# Substitutions in a minibinder against ubiquitin-conjugating enzyme E2 25

The target is the UBC core domain of ubiquitin-conjugating enzyme E2 25 from Caenorhabditis elegans.

Target sequence: TATDRLMKEIRDIHRSEHFKNGIYTFELEKEENLYQWWIKLHKVDEDSPLFEDMKKLKKDHNQDHLLFSFTFNEKFPCDPPFVRVVAPHINQGFVLGGGAICMELLTKQGWSSAYSIESCILQIAATLVKGRARISFDAKHTSTYSMARAQQSFKSLQQIHAKSGWY

Starting binder, the first template: QKPKLSAKEAQKEIAANFLAAFEGPDNDEKAIMDAIAKMKDAVDRNTDPAYAGKVQKLYEDMKSFLLAELQ

In silico complex, binder last:
Amino acid sequence: TATDRLMKEIRDIHRSEHFKNGIYTFELEKEENLYQWWIKLHKVDEDSPLFEDMKKLKKDHNQDHLLFSFTFNEKFPCDPPFVRVVAPHINQGFVLGGGAICMELLTKQGWSSAYSIESCILQIAATLVKGRARISFDAKHTSTYSMARAQQSFKSLQQIHAKSGWY
Amino acid sequence: QKPKLSAKEAQKEIAANFLAAFEGPDNDEKAIMDAIAKMKDAVDRNTDPAYAGKVQKLYEDMKSFLLAELQ
């Protein structure tokens, strides 16, 4: 079942070197069971302009990560996770309006049940850098940079996306 | 004297305690057994009979997974 696979993924993440070294961290939303995850990506390629933006984000807005939402359905691992960049607002990097990430592995056609969630996290990080992602520091975006506001904005966006049928 | 739980609240507590079992060293027997006990307590506090089967199944699946980690 999806629950069985998610338990395996949670175990594997907690045992991984990248998680133990703090490259990313993981939280389960208490209002959701295993099917809604928050992933905080703390580090990317140190030589990238994105990493410089992340330093500025921490300095100016006290946020030390990129925040992603992973949503799973009952068909997981046959269906891919639904992944969104929740905060901060990212320009380029294959990130679309609303936070969707244009990567083939996140589509049903390109997904494989053999892929791990950790590999998805690491590939997303690499794809943002390769796609020249930058953090927006426009006032219209920075006014929403907080964990509570990011989560609230995501809940509204999730409803809109589900109705749009974009996946 | 812990409060009674809805089925949704019981499932949330079960999942939270499952995650807590992994916060320490790998295969930490004490952490695993503590988590299982707390998950059982959440099952026992569920007052919603319509979803009792789903709450019990989640508990049993997570308990079985955690016990397998000790072997």

All structures and outcomes here come from computation, and none has been measured experimentally.

## Variant 1

What does Lys12Arg do in the binder's first helix?

Result: The modelled interface improves, and this variant becomes the template. Lys12 rests against target Glu31 and hydrogen-bonds to the backbone of Lys30. Arg12 instead lies against target Leu28 and Lys30 and bonds to the backbone from Leu28 through Lys30. Its broad guanidinium group probably suits this run of acceptors.

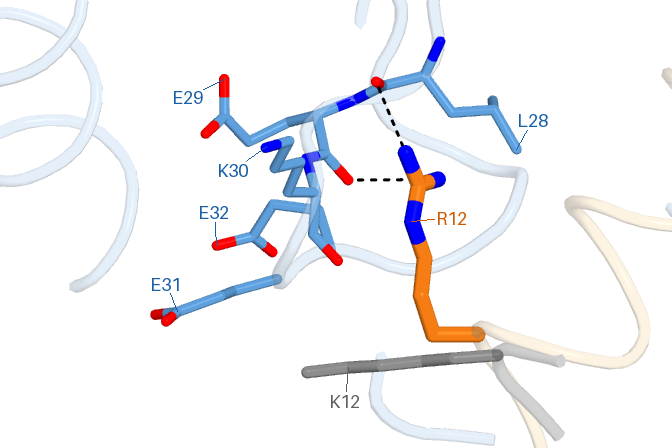
Lys12Arg, with the old side chain gray, the new one orange and target Leu28 through Glu32 blue. Throughout, dashed lines are the polar contacts of just the one model drawn; the description keeps to bonds found in a majority of the models.

## Variant 2

How do Arg12Val, Ala15Leu and Phe18Val in the first helix fare with Phe65Leu in the third?

Result: The variant comes out far behind in the prediction, with no reliable placement on the target. Valine cannot supply the side-chain hydrogen bonds of binder Arg12, and the rings that covered target Met7 are gone. Any of the substitutions could contribute.

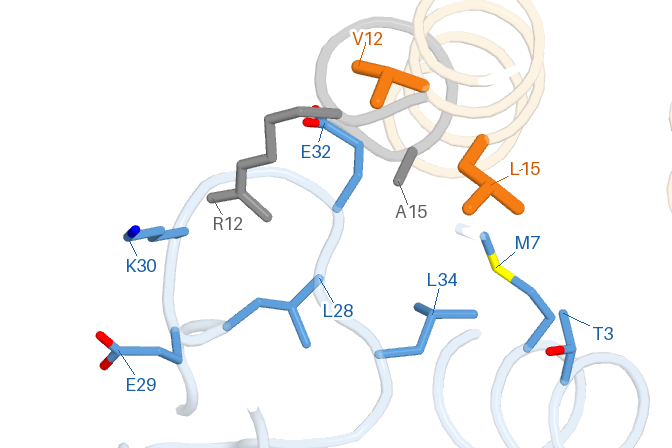
Arg12Val and Ala15Leu, with target residues including Met7, Leu28 and Lys30.

## Variant 3

What follows from Glu69Leu alone, in the binder's third helix?

Result: It is predicted to destabilize the complex greatly. In the template, Glu69 lies against target Arg11 and forms salt bridges with Arg11 and Arg15. With leucine, no dependable bound arrangement emerges, which suggests that this basic patch needs an acidic partner.

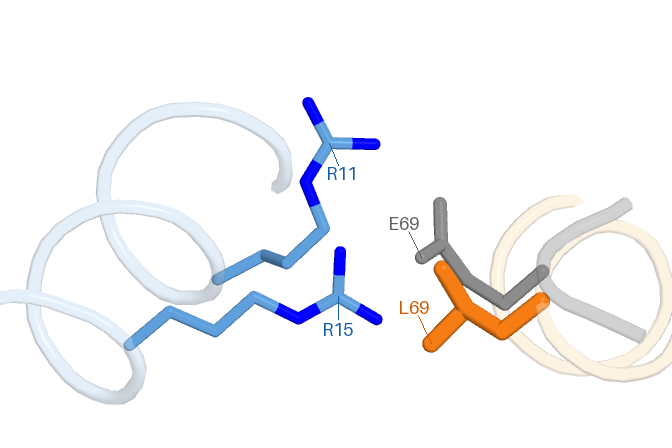
Glu69Leu, with target Arg11 and Arg15.

## Variant 4

What happens when the loop substitutions Pro3Glu and Asn27Pro join the helical substitutions Phe22Gln and Leu58Gln?

Result: The variant is far inferior by the score, and its placement is uncertain. Binder Phe22 had covered target Ile10, Arg11 and His14, while binder Asn27 hydrogen-bonded to target Arg15. Losing these is a plausible cause, since binder Pro3 and Leu58 made little or no contact, though effects on folding are also possible.

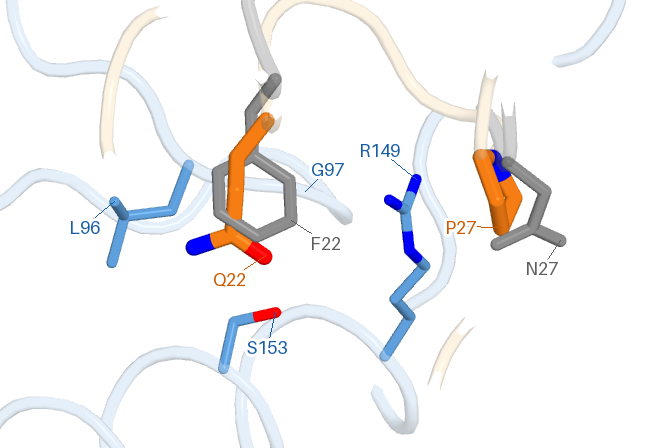
Phe22Gln and Asn27Pro, with the old binder overlaid on the new pose, and target Leu96, Gly97, Arg149 and Ser153.

## Variant 5

How does the binder respond to Arg12Lys, Asn27Asp, Lys38Gln and Lys54Ser?

Result: The modelled interface deteriorates sharply. Lys12 forms a salt bridge with target Glu31 but gives up arginine's bonds to the target backbone. Asp27 turns a hydrogen bond with target Arg15 into a salt bridge, and binder positions 38 and 54 make no lasting contact. Binder Phe18 and Phe22 leave target Ile10. The new charge pairs apparently cannot offset the losses.

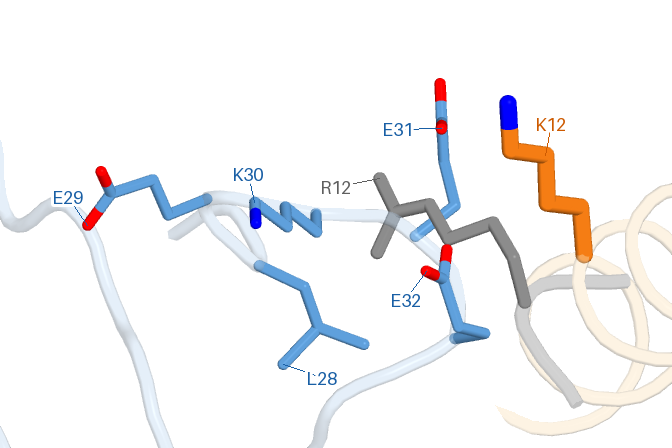
Arg12Lys, with target Leu28 through Glu32.

## Variant 6

What comes of Lys8Thr, Ala15Phe, Phe18Trp and Leu19Tyr, all in the first helix?

Result: Together they are predicted to destabilize the complex strongly. Thr8 reaches target Tyr167, Phe15 spreads over target Leu28 and the nearby loop, Trp18 keeps the old ring's partners, and Tyr19 hydrogen-bonds to target His14. However, binder Phe22, Asp26 and Asn27 lose their respective links to target Ile10, Lys20 and Arg15. The added bulk may unseat that end of the interface.

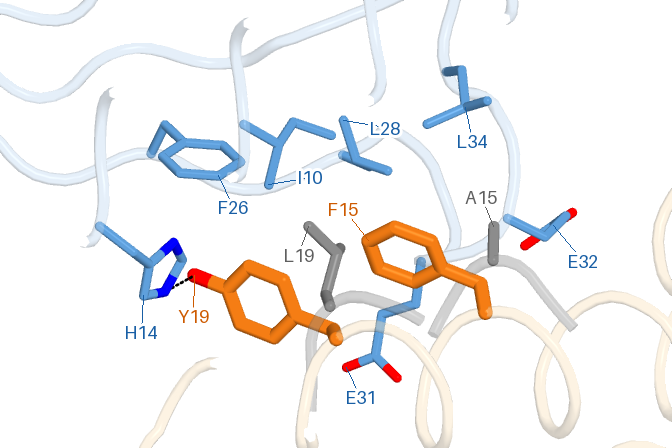
Leu19Tyr and Ala15Phe, with target residues including Ile10, His14, Phe26 and Leu28.

## Variant 7

What is the effect of Gln11Phe and Ala15Phe in the first helix, Pro25Asp in the following loop and Met62Phe in the third helix?

Result: This variant comes out ahead in the prediction and becomes the template. The binder shifts, with position 11 moving from target Trp166 and Tyr167 to Glu31 and Glu32. Phe15 covers target Phe26 and Leu28, where alanine only grazed Leu28. Phe62 retains target Met7 and Leu34, and Asp25 has no steady partner.

Binder Arg12 and Asp26 gain salt bridges to target Glu31 and Arg15, respectively, while binder Phe18 and Leu19 lose some packing. Broader aromatic coverage may explain the gain, but no single substitution can be credited.

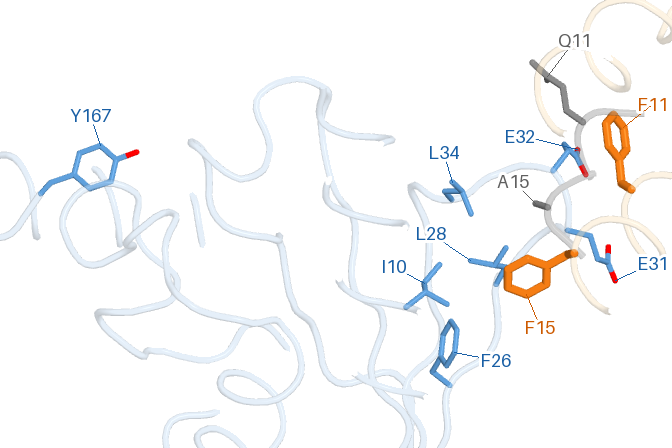
Ala15Phe and Gln11Phe, with target residues including Phe26, Leu28, Glu31 and Glu32.

## Variant 8

How do Phe62Ile and Glu69Trp fare in the third helix?

Result: By the score, the pair is far inferior. Ile62 keeps target Met7 but loses Leu34, and Trp69 leans on target Arg11 without the former salt bridge. Extra packing by the binder's first helix does not compensate. The lost charge echoes variant 3, although the smaller side chain at position 62 may also matter.

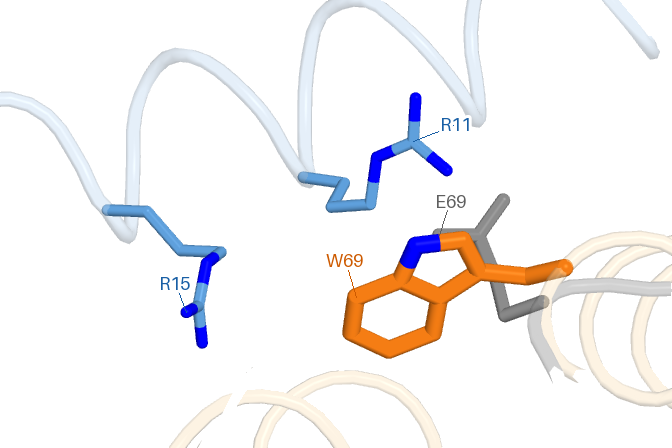
Glu69Trp, with target Arg11 and Arg15.

## Variant 9

What does Leu58Phe change in the third helix?

Result: The prediction is about level, and the template stays. Leucine only brushes target Glu31 and Glu32, whereas phenylalanine settles against Glu32. Binder Phe15 and Leu19 also gain packing, on target Leu34 and Phe26 respectively. These added contacts bring no clear benefit.

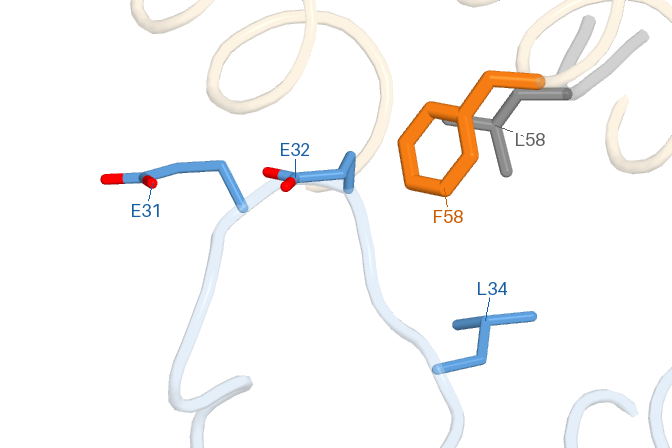
Leu58Phe, with target Glu31, Glu32 and Leu34.

## Variant 10

Where do Phe11His, Phe15Trp, Lys54His and Phe62Ile leave the binder?

Result: It falls far behind in the prediction. His11 scarcely reaches target Glu31 and Glu32, and His54 loses Glu32. Trp15 leaves the target strand for Thr3, Met7, Glu32 and Leu34, while Ile62 only skims target Met7. Binder Arg12 also loses its salt bridge. The larger ring at position 15 may fit poorly, but its effect is not isolated.

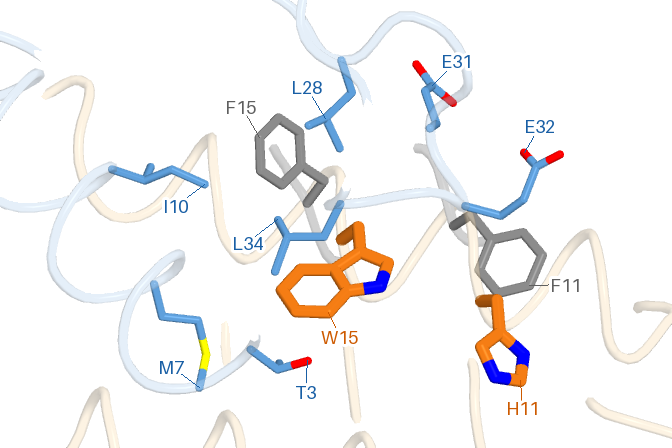
Phe15Trp and Phe11His, with target residues including Met7, Leu28, Glu31 and Glu32.

## Variant 11

What happens with Gly24Thr in the loop and Ser64Arg in the third helix?

Result: The pair is predicted to stabilize the complex and is carried into the template. Neither original residue has a steady target contact. Thr24 now makes a backbone hydrogen bond with target Arg15, and Arg64 forms a salt bridge with target Asp4. Binder Asp25 pairs with target Lys20, and binder Asn27 bonds to Arg15 as Asp26 loses its salt bridge there. Charge matching and a reseated loop may both help.

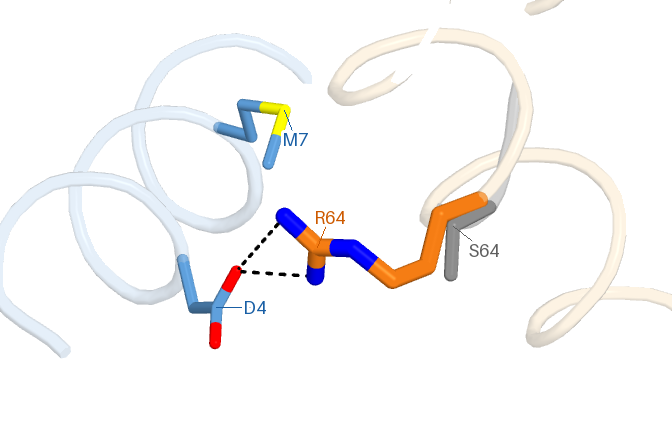
Ser64Arg, with target Asp4 and Met7.

## Variant 12

What does Phe11Gln, a return to the starting residue, do alone?

Result: The modelled interface deteriorates markedly. Phe11 lies across target Glu31 and Glu32, but glutamine keeps only Glu32. The backbone hydrogen bond between binder Leu19 and target His14 also disappears. This isolates the value of the ring, which probably rests on the nonpolar portions of the glutamates.

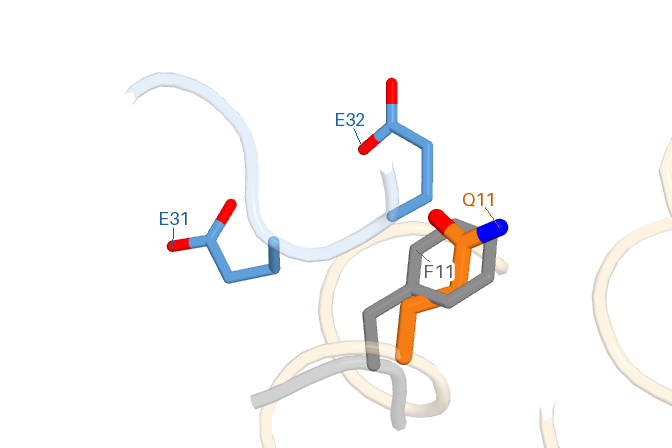
Phe11Gln, with target Glu31 and Glu32.

## Variant 13

How do Arg12Ala and Phe18Leu combine with Asp61His and Phe62Trp?

Result: The combination is far inferior by the score. Ala12 touches target Glu31 without a salt bridge, and Leu18 loses target Met7. His61 adds target Thr3 and Trp62 adds target Ile10, but binder Phe22 trades its packing on target His14 and Arg15 for Ile10. Both the lost charge and this rearrangement could be costly.

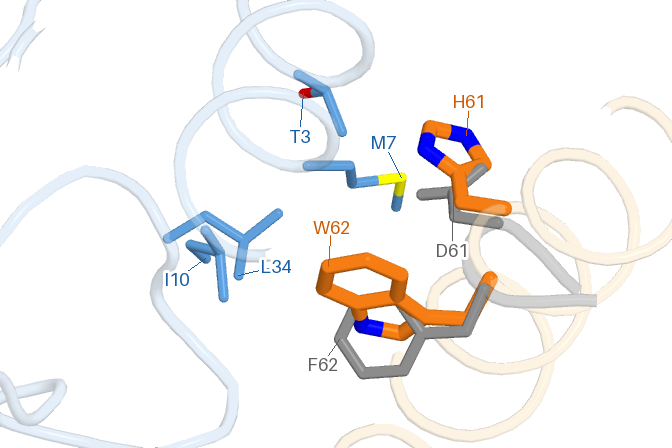
Phe62Trp and Asp61His, with target Thr3, Met7, Ile10 and Leu34.

## Variant 14

What follows from Phe11Asn, Arg12His, Phe22Asp and Lys54His?

Result: The prediction puts this variant far behind and cannot place it with confidence. The substitutions remove the ring and arginine facing target Glu31, along with the ring spanning target Arg11, His14 and Arg15. Binder Lys54 had no steady partner. Aspartate matches the target arginines in charge, but probably cannot replace a broad packing surface.

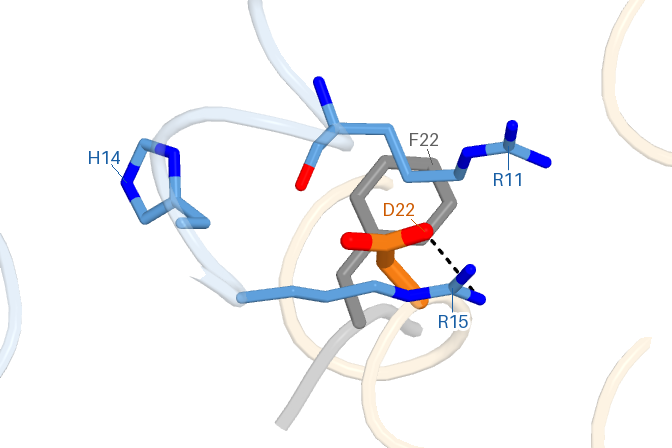
Phe22Asp, with target Arg11, His14 and Arg15.

## Variant 15

What is the effect of Phe15Trp, Asp25Gln, Phe62Ile and Glu69Asp?

Result: They are predicted to destabilize the complex substantially. Trp15 finds new partners, including the backbone of target Glu31, but leaves Phe26. Neutral Gln25 loses the salt bridge to target Lys20, and Ile62 again loses target Leu34. The shorter Asp69 still pairs with target Arg11 but no longer lies along it. Several losses may be adding up.

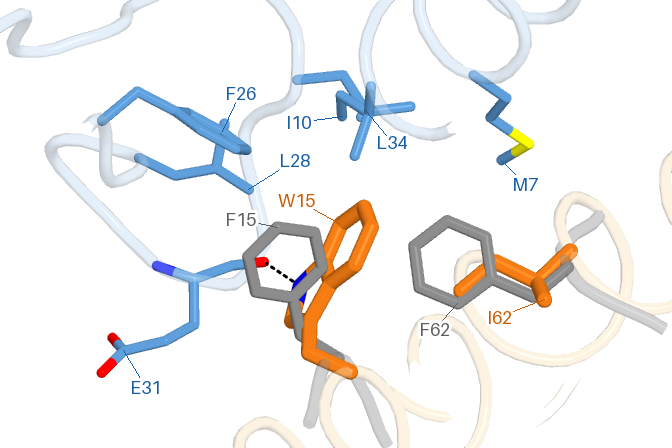
Phe15Trp and Phe62Ile, with target residues including Met7, Phe26, Leu28 and Leu34.

## Variant 16

How does the binder fare with Phe11His, Arg12Ser and Phe15Lys in the first helix and Glu23Gln just beyond it?

Result: The modelled interface deteriorates greatly. His11 and Lys15 gain hydrogen bonds to the target backbone but give up packing on target Glu31 and Phe26, respectively. Ser12 loses the salt bridge, and Gln23 loses a faint touch on target His14. Binder Phe22 also slips off target His14 and Arg15. The new polar bonds seem a poor exchange.

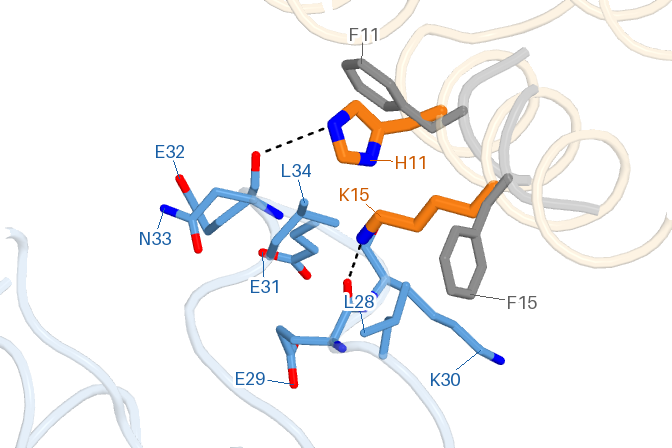
Phe15Lys and Phe11His, with target Leu28 through Leu34.

## The final design

Variant 11 is the best overall, far superior to the start by the score. It carries Gln11Phe, Lys12Arg, Ala15Phe, Gly24Thr, Pro25Asp, Met62Phe and Ser64Arg, and its interface is predicted with confidence.

Final sequence: QKPKLSAKEAFREIFANFLAAFETDDNDEKAIMDAIAKMKDAVDRNTDPAYAGKVQKLYEDFKRFLLAELQ

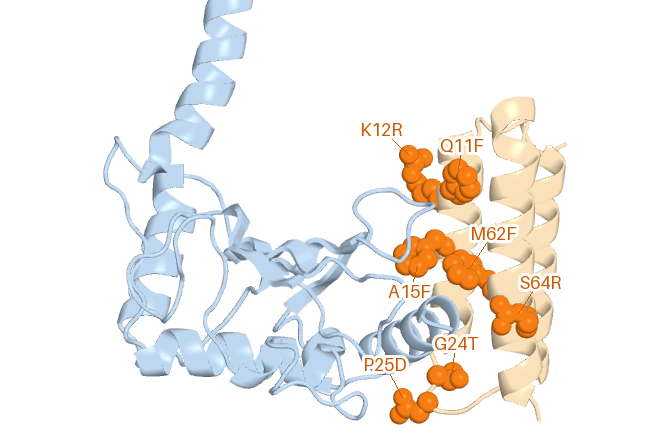
The final complex, with the target pale blue, the binder pale orange and side chains that differ from the start as orange spheres.

## What this target wants from a binder

The predictions favor a broad face of phenylalanines. Binder Phe18, Phe62 and Phe65 gather around target Met7, Phe15 covers target Phe26 and Leu28, Phe22 spans target Arg11, His14 and Arg15, and Phe11 rests on target Glu31 and Glu32.

Around this face they favor complementary charges: binder Arg12 with target Glu31, Arg64 with target Asp4, Asp25 with target Lys20, and Glu69 with target Arg11. The binder's loop adds hydrogen bonds to target Arg15. Single substitutions support Phe11, Arg12 and Glu69, while the other preferences are inferred from contacts and combined changes.

The predictions argue against removing the acid at binder position 69 or exchanging interface rings for polar side chains. Tryptophan at 15 and isoleucine at 62 appear only in combinations that fall far behind. Extra contacts are best sought where they leave the aromatic packing intact.